User: The target is a DUF1828 domain-containing protein from Secundilactobacillus: MENLNARRDNIADNWLKFIGNNSSFIVVSENKLRVNTPFSDSFGDQISLMILLNDNVYTVTDQGYTLWNLQTHGVNLPDKKSQDFKNLTSILNKSNAELTDNNEVQVKGNQDELPQIINDLAQTLILISGLIYLA
The starting design is a 64-residue minibinder: MYRNELDLGPDPAHLGRVVVEQDRREAFLVLLRTGRRYHLTLDQAREAMRFPEHVVEIIRRAAR

Computed backbone of the complex, before any changes:
């Protein structure tokens, strides 16, 4: 029991190192940053996000990948009366993510909010991609 | 048919706006500026949708 504080610190450090070692941030252009997260969606793909900076507003987006991949796997999102679309809408409503007309799932914020936004959007995309299990 | 538009931005190597069209067996990348179409493998279409910044390289491979 006397080693519990040392074990806690070592476990926490190793977990943070794992997160860092399995993440990458890549400048793509003047206002675009690719974020490869350590999380995988329900397709088994590493969740990869784009951060767009315009006029000090950051937009974090999946660039439409998740909905595209769901549709190619037979999830009936174009039919807004379908159960698949209703499930998508329910997930989006709980997550505060927005769905754009170009099928991007995105969240906007300032620089200080980005760590929380990246984490929360990744979790949302895991849920949305999980619709393949209901199809 | 699934159709998704990608805005590649004003980058100098950039092709403007492109569309990835896909059904169960084949995919195409369509340049909206010129109307030119490139036949993609399904893996290439997935890469284009996942990493739009790779599209220039994808087109070079598809043009061969």
């Amino acid at each position: 029991m006397e080693n519990l504080n040392a074990r806690r610190d070592n476990i926490a450090d190793n977990w943070l190192k794992f997160i860092g070692n399995n993440s990458s941030f890549i400048v793509v252009s003047e206002n675009k940053l690719r974020v490869n997260t350590p999380f995988s969606d329900s397709f088994g793909d590493q969740i990869s996000l784009m951060i767009l900076l315009n006029d000090n507003v950051y937009t974090v987006t999946d660039q439409g990948y998740t909905l595209w991949n769901l549709q190619t796997h037979g999830v009936n999102l174009p039919d807004k009366k379908s159960q698949d679309f209703k499930n998508l809408t329910s997930i989006l409503n709980k997550s505060n993510a927005e769905l754009t007309d170009n099928n991007e799932v995105q969240v906007k914020g300032n620089q200080d909010e980005l760590p929380q936004i990246i984490n929360d959007l990744a979790q949302t995309l895991i849920l949305i991609s999980g619709l393949i299990y209901l199809a | 048919m699934y159709r998704n538009e990608l805005d590649l931005g004003p980058d100098p190597a950039h092709l403007g706006r492109v569309v990835v069209e896909q059904d169960r067996r084949e995919a195409f990348l369509v340049l909206l500026r010129t109307g030119r179409r490139y036949h993609l493998t399904l893996d290439q279409a997935r890469e284009a949708m996942r990493f739009p910044e790779h599209v220039v390289e994808i087109i070079r491979r598809a043009a061969r």
Where is the site?

Reply: It spans a helical face of the target (Tyr65, Leu67, Trp68, Gln71, Thr72), strand residues including Val28, Lys32, Arg34 and Asn103, and loop residues including Asp45, Gln46, Gln63 and Asn102. Nothing here was made or tested; structures and binding effects alike are computed. Each design is compared with the parent sequence, the best so far, and replaces it only by scoring above it.

User: What does Asn4→Gln do in the binder's first strand?

Reply: Predicted binding is greatly improved, and this becomes the parent sequence. The starting design has no reliable placement on the target. Gln4 now hydrogen-bonds to the backbones of target Gln63 and Asn102 and rests against Asn102. Its extra methylene probably brings the amide within reach.

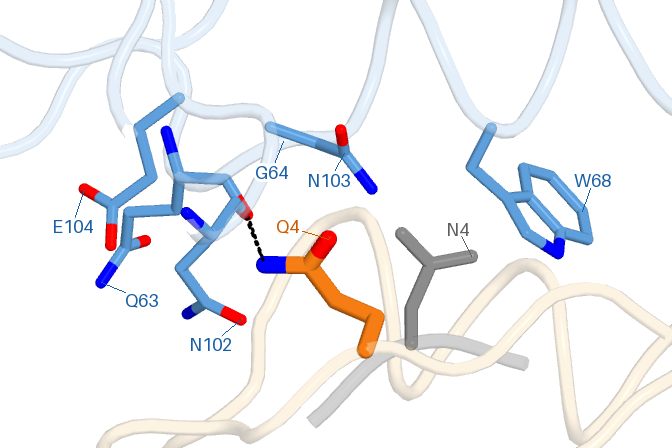
Asn4→Gln near target Gln63 and Asn102, with the old side chain gray, the new one orange and target residues blue. Dashes in these pictures mark polar contacts in a single prediction; only those that persist from model to model count as bonds in the text.

User: And Arg46→Glu, in the first helix?

Reply: Predicted binding is far weaker, with no dependable pose. Binder Arg46 forms a salt bridge with target Asp45, hydrogen-bonds to Tyr65 and lies against Tyr65 and Trp68. Glutamate would plausibly repel Asp45.

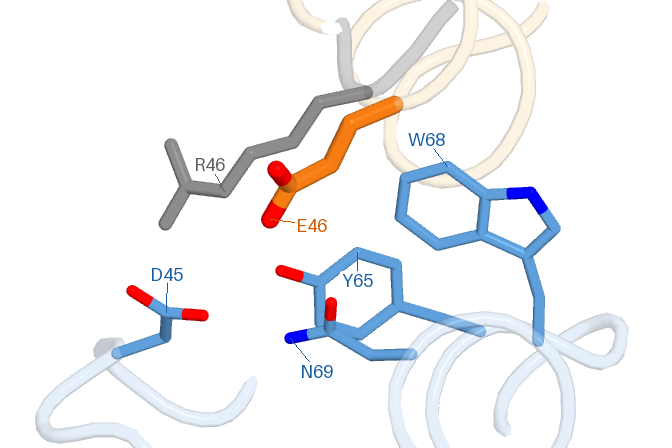
Arg46→Glu overlaid on the parent's pose, with target Asp45, Tyr65 and Trp68.

User: What about Met49→Leu + Arg50→Tyr?

Reply: The pair scores far below the parent sequence, and its placement is uncertain. Binder Met49 nestles against target Tyr65 and Trp68. Arg50 also contacts Tyr65, hydrogen-bonds to the target's Gln46 backbone, and bonds to Arg34 through its own backbone. Either replacement could be responsible.

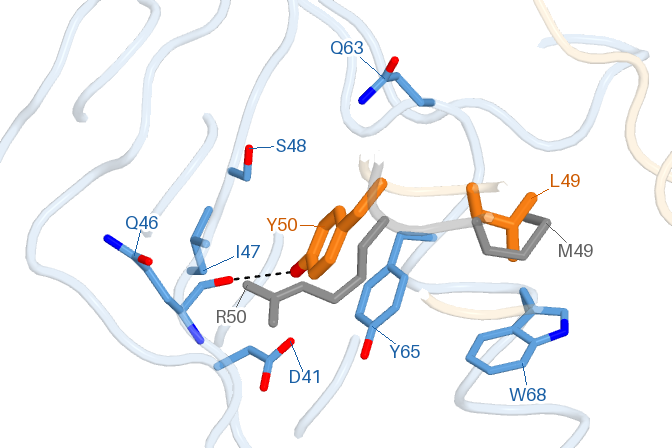
Arg50→Tyr and Met49→Leu beside target Gln46, Tyr65 and Trp68.

User: How does Tyr2→Trp + Gln22→Tyr + Met49→Trp fare?

Reply: Predicted binding is sharply reduced. All three original residues touch target Trp68: Tyr2 also meets Gln71 and hydrogen-bonds to Asn103, while Gln22, in the second strand, hydrogen-bonds to Trp68 itself. Larger rings may crowd this area, but no trustworthy pose emerges to show it.

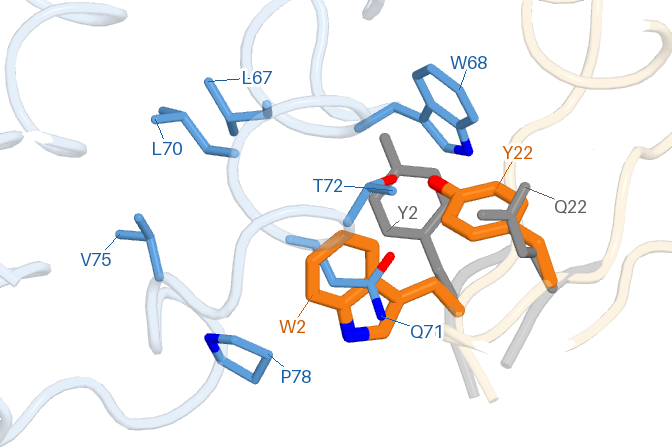
Tyr2→Trp and Gln22→Tyr superimposed on the parent's pose, near target Trp68 and Gln71.

User: What happens with Asp7→Phe, in a binder loop?

Reply: Predicted binding is weaker. Asp7's salt bridge with target Lys32 disappears, and phenylalanine only grazes Lys32, Gln63, Asn102 and Glu104. Binder Gln4 gains a hydrogen bond to Asn102 but loses the one to Gln63, and Gln22 and Arg46 each lose an interaction with Trp68. The negative charge seems to help seat the binder.

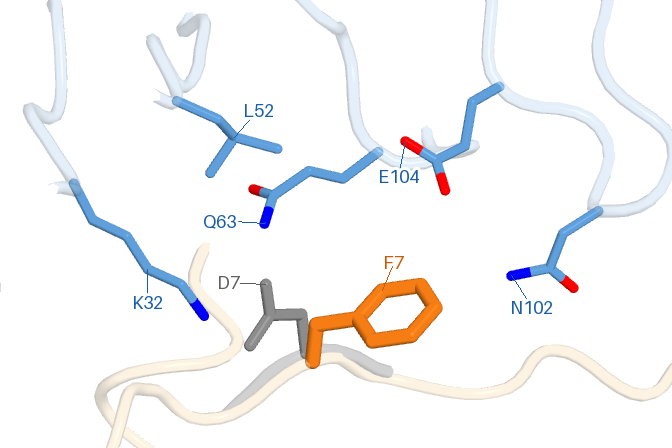
Asp7→Phe among target Lys32, Gln63, Asn102 and Glu104.

User: And Glu5→His + Ala45→Trp + Glu53→Tyr?

Reply: This scores far below the parent sequence, without a settled pose. Binder Glu5 bonds through its backbone to target Asn102, Ala45 brushes Trp68, and Glu53 contacts Val28 and pairs with Arg34. Losing that charge pair or adding bulk beside Trp68 might each be costly.

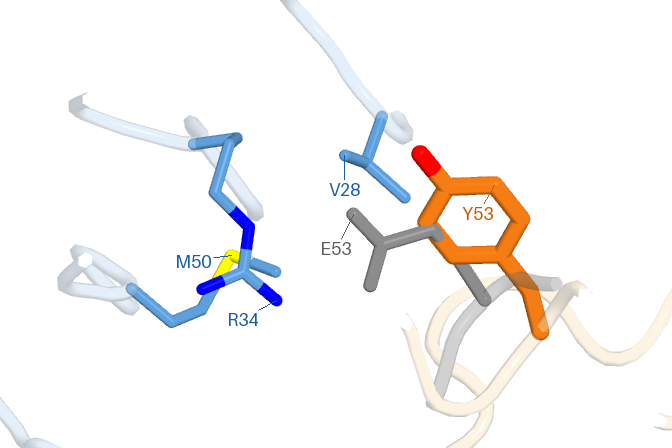
Glu53→Tyr laid over the parent's pose, with target Val28 and Arg34.

User: What does Gln4→Ser + Glu5→Lys give?

Reply: Much weaker predicted binding, and no reliable placement. Serine is probably too short for Gln4's hydrogen bonds to the target's Gln63 and Asn102 backbones. Lysine could in principle keep Glu5's backbone bond, though its reversed charge may also matter.

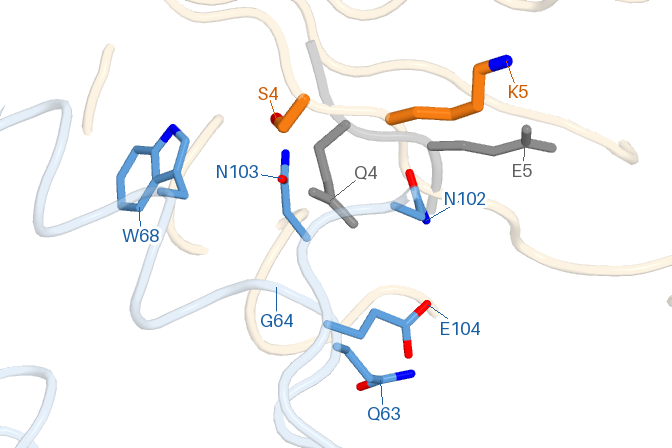
Gln4→Ser and Glu5→Lys overlaid on the parent's pose, near target Gln63, Asn102 and Glu104.

User: How about Tyr2→Asn + Met49→Trp + Arg50→Tyr?

Reply: Predicted binding is greatly reduced, and the pose becomes doubtful. The binder gives up the ring lying against target Trp68 and Gln71 while changing two helix residues that contact Tyr65. Their effects cannot be separated.

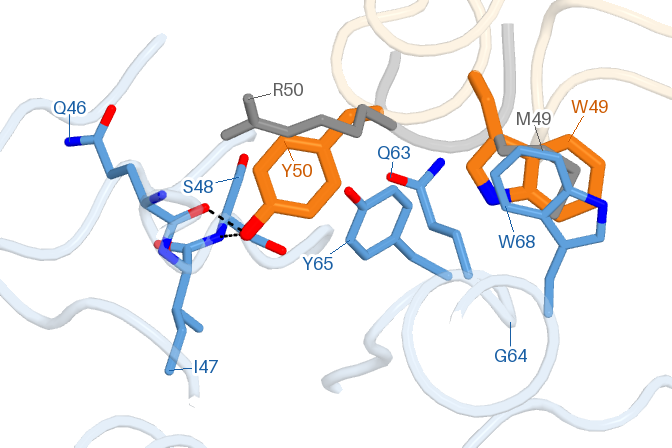
Arg50→Tyr and Met49→Trp near target Gln46, Tyr65 and Trp68.

User: And Arg3→Thr + Glu5→Asn + Arg50→Glu?

Reply: The design scores well below the parent sequence and has no clear placement. Binder Arg3 only skims target Asn103, and Glu5 binds through its backbone. Position 50 is a plausible culprit, since glutamate cannot donate arginine's hydrogen bond to the target's Gln46 backbone.

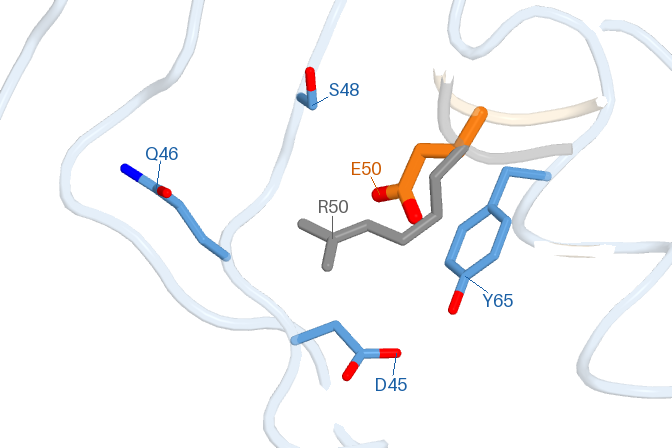
Arg50→Glu superimposed on the parent's pose, with target Asp45, Gln46 and Tyr65.

User: What does Met49→Trp do alone?

Reply: Predicted binding is far weaker, and this edit suffices to unsettle the pose. Flexible methionine can mould itself to target Tyr65 and Trp68, whereas a rigid indole probably cannot fit. That could also account for the earlier designs containing Trp49.

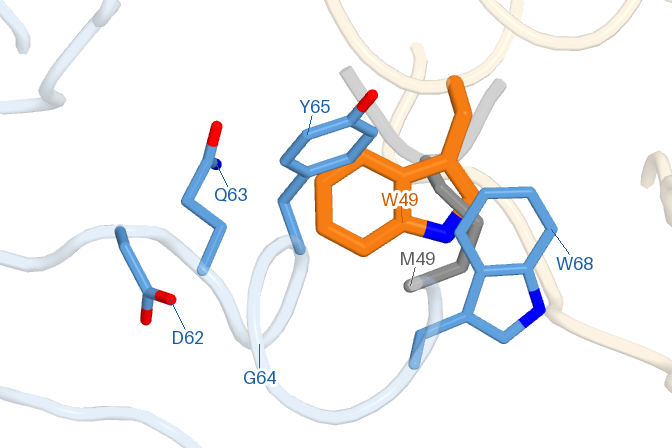
Met49→Trp beside target Gly64, Tyr65 and Trp68.

User: And Arg50→Val alone?

Reply: It scores far below the parent sequence, with no dependable pose. Valine cannot replace arginine's side-chain bond to the target's Gln46 backbone and offers less surface to Tyr65. Its branched shape is also less suited to a helix.

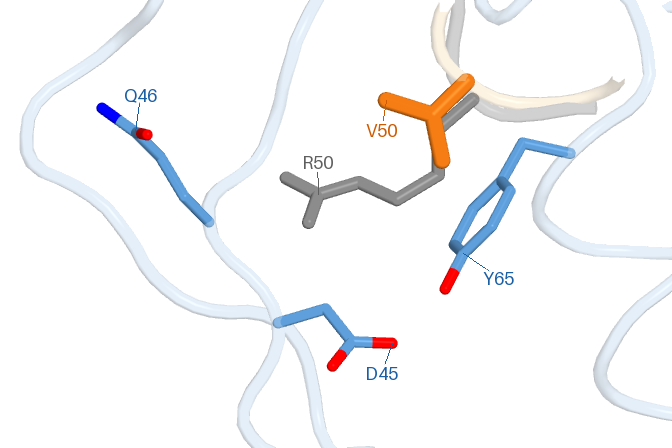
Arg50→Val near target Asp45, Gln46 and Tyr65.

User: What about Ala45→Val + Arg50→Lys + Phe51→Leu?

Reply: Predicted binding is much reduced, and placement is uncertain. Lysine keeps Arg50's charge but lacks its guanidinium group, valine adds bulk near target Trp68, and leucine removes a loop ring that leans on target Arg34 and Ser48. Whether lysine alone would serve remains open.

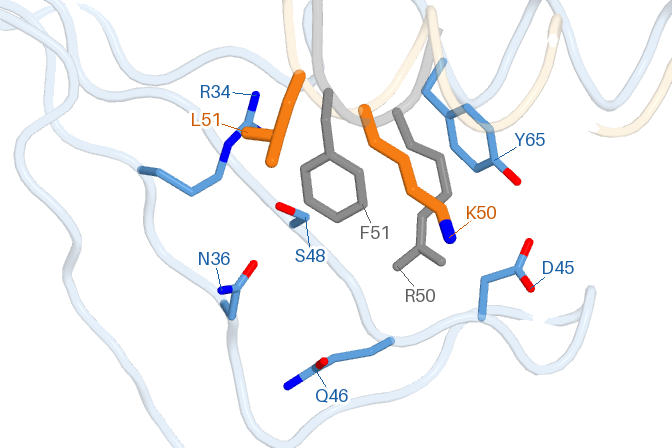
Arg50→Lys and Phe51→Leu laid over the parent's pose, with target Arg34, Gln46, Ser48 and Tyr65.

User: How does Glu5→Pro + Met49→Phe turn out?

Reply: Predicted binding is far weaker, without a convincing pose. Proline lacks a backbone NH and could distort the strand bonded to target Asn102. Phenylalanine puts a rigid ring where methionine meets Tyr65 and Trp68. Either might explain it.

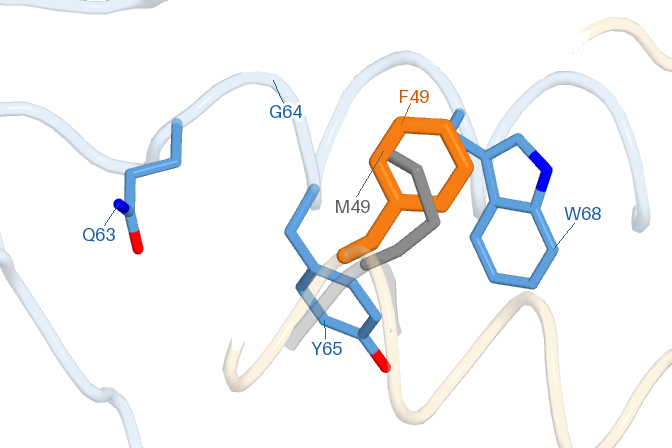
Met49→Phe next to target Tyr65 and Trp68.

User: And Gln22→Lys + Glu53→Asp?

Reply: The pair scores below the parent sequence. Lys22 stays against target Trp68, contacts Thr72, and trades the hydrogen bond to Trp68 for bonds to Asn69 and Thr72. Asp53 keeps the Arg34 salt bridge. Binder Gln4 and Asp7 gain interactions, but Gln4 no longer rests on Asn102, and Tyr2 loses its hold on Trp68 and Asn103. Those losses may outweigh the gains.

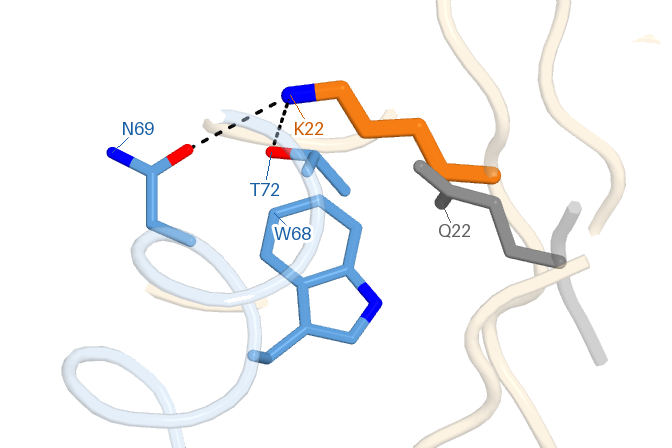
Gln22→Lys with target Trp68, Asn69 and Thr72.

User: What comes of Tyr2→Leu + Gln4→Glu + Glu5→Arg?

Reply: Predicted binding is sharply reduced, with no reliable pose. Glutamate matches Gln4's length but cannot donate hydrogen bonds to the target's backbone carbonyls. That is a possible cause, alongside the missing ring against target Trp68 and the charge reversal at binder position 5.

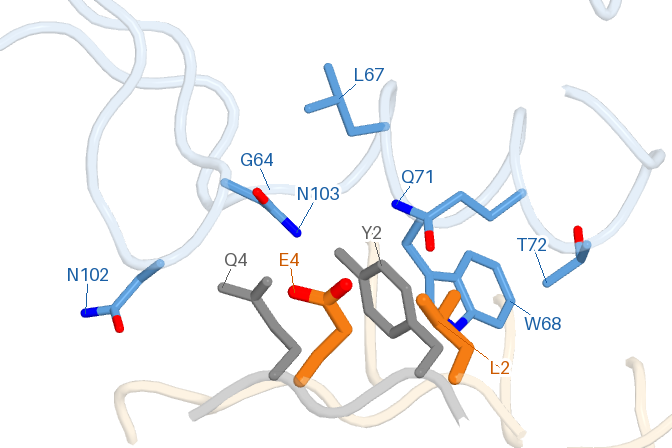
Gln4→Glu and Tyr2→Leu near target Trp68, Gln71 and Asn102.

User: And Glu5→Arg + Ala45→Val + Arg50→Gln?

Reply: This scores far below the parent sequence, and its pose is unresolved. Glutamine may fall short of Arg50's reach to target Gln46, which would fit the other replacements there, though the accompanying edits could contribute.

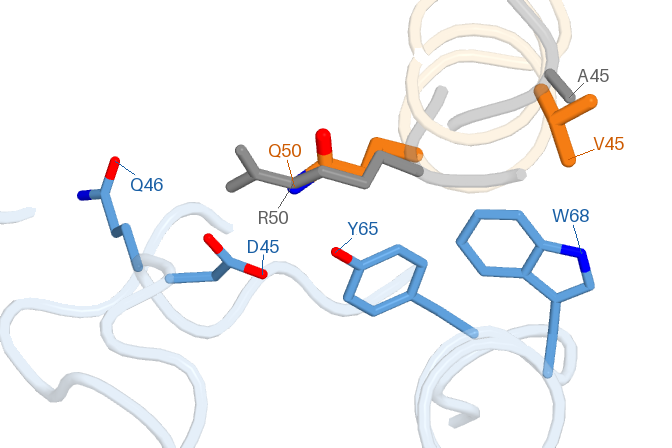
Arg50→Gln and Ala45→Val overlaid on the parent's pose, with target Gln46, Tyr65 and Trp68.

User: What does Tyr2→Phe + Glu5→Gln + Val20→Leu do?

Reply: Predicted binding is much stronger, and all three edits enter the parent sequence. Phe2 lacks tyrosine's hydrogen bond to target Asn103 but lies against Leu67, Trp68, Gln71 and Asn103. Gln5 keeps the backbone bond to Asn102, and Leu20 brushes Trp68, where valine had no lasting target contact. Binder Arg3 and Gln4 gain hydrogen bonds to Asn103, and Leu42 meets Trp68. The first strand may sit more snugly, but no single edit can be credited.

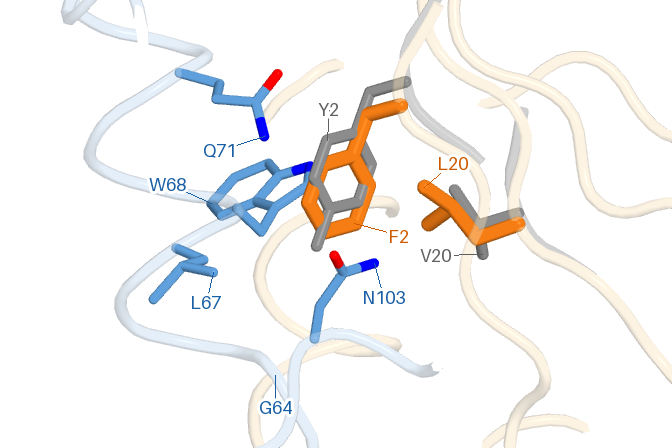
Tyr2→Phe and Val20→Leu near target Leu67, Trp68, Gln71 and Asn103.

User: How about Arg46→Lys + Ile58→Val?

Reply: Predicted binding is improved, so both are carried forward. In the parent sequence, Arg46 still touches target Tyr65 and Trp68 but no longer pairs with Asp45. Lys46 keeps those contacts and restores the salt bridge, while binder Ala45 settles against Trp68. Position 58, in the second helix, has no persistent target contact either way, so lysine is the likelier contributor.

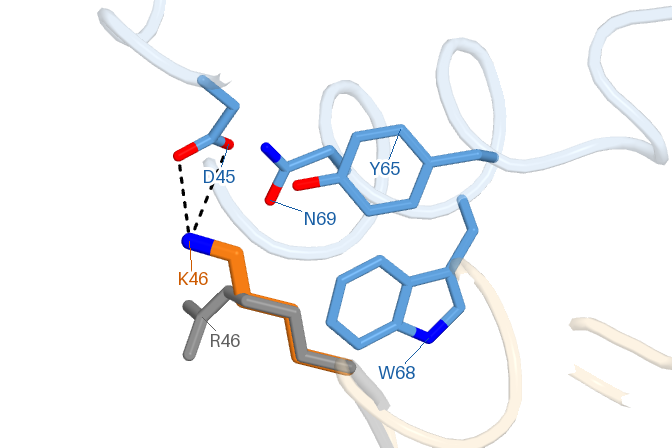
Arg46→Lys beside target Asp45, Tyr65 and Trp68.

User: And Gln5→Met + Phe51→Ile + Pro52→Ala?

Reply: Predicted binding is far weaker, with no dependable placement. Binder Gln5 bonds through its backbone to target Asn102, Phe51 rests on Arg34, and Pro52 on Gln63. Replacing the ring and the proline together may loosen that loop, though methionine's role is unknown.

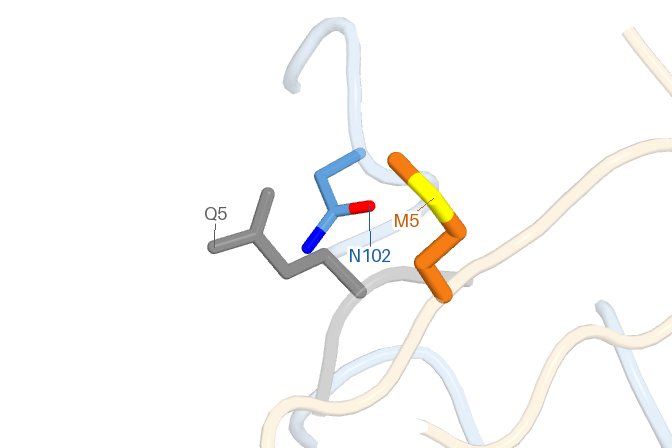
Gln5→Met superimposed on the parent's pose, near target Asn102.

User: Which design is best overall?

Reply: The one carrying Tyr2→Phe + Asn4→Gln + Glu5→Gln + Val20→Leu + Arg46→Lys + Ile58→Val. It scores far above the start and has a confidently predicted interface: MFRQQLDLGPDPAHLGRVVLEQDRREAFLVLLRTGRRYHLTLDQAKEAMRFPEHVVEVIRRAAR

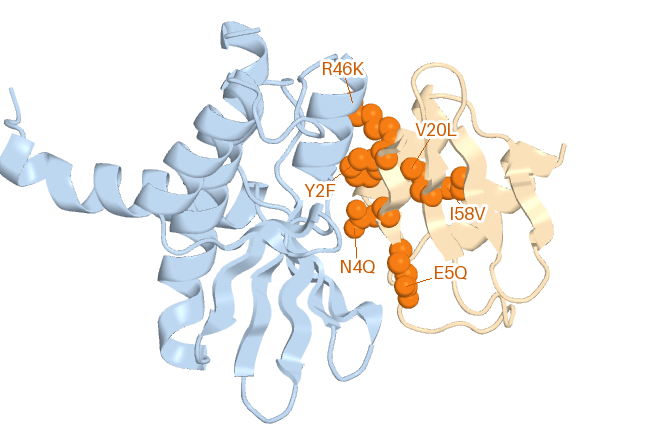
The final complex, with the target pale blue, the binder pale orange and side chains that differ from the start as orange spheres.

User: What does this target want from a binder?

Reply: The predictions favor a first strand hydrogen-bonded to target Asn102 and Asn103, with Gln4 long enough to reach the Gln63 and Asn102 backbones. They favor covering target Trp68 with binder Phe2, Gln22, Leu42, a small Ala45 and a flexible Met49. Around that patch they favor complementary charges: binder Asp7 for target Lys32, Lys46 for Asp45, and Glu53 for Arg34. Binder Arg50 supplies a long hydrogen-bond donor for the target's Gln46 backbone, while Phe51 and Pro52 rest on Arg34 and Gln63.

Single edits argue against asparagine at binder position 4, phenylalanine at 7, glutamate at 46, tryptophan at 49 and valine at 50. Every design replacing Met49 or Arg50 has far weaker predicted binding, though most carry other edits too.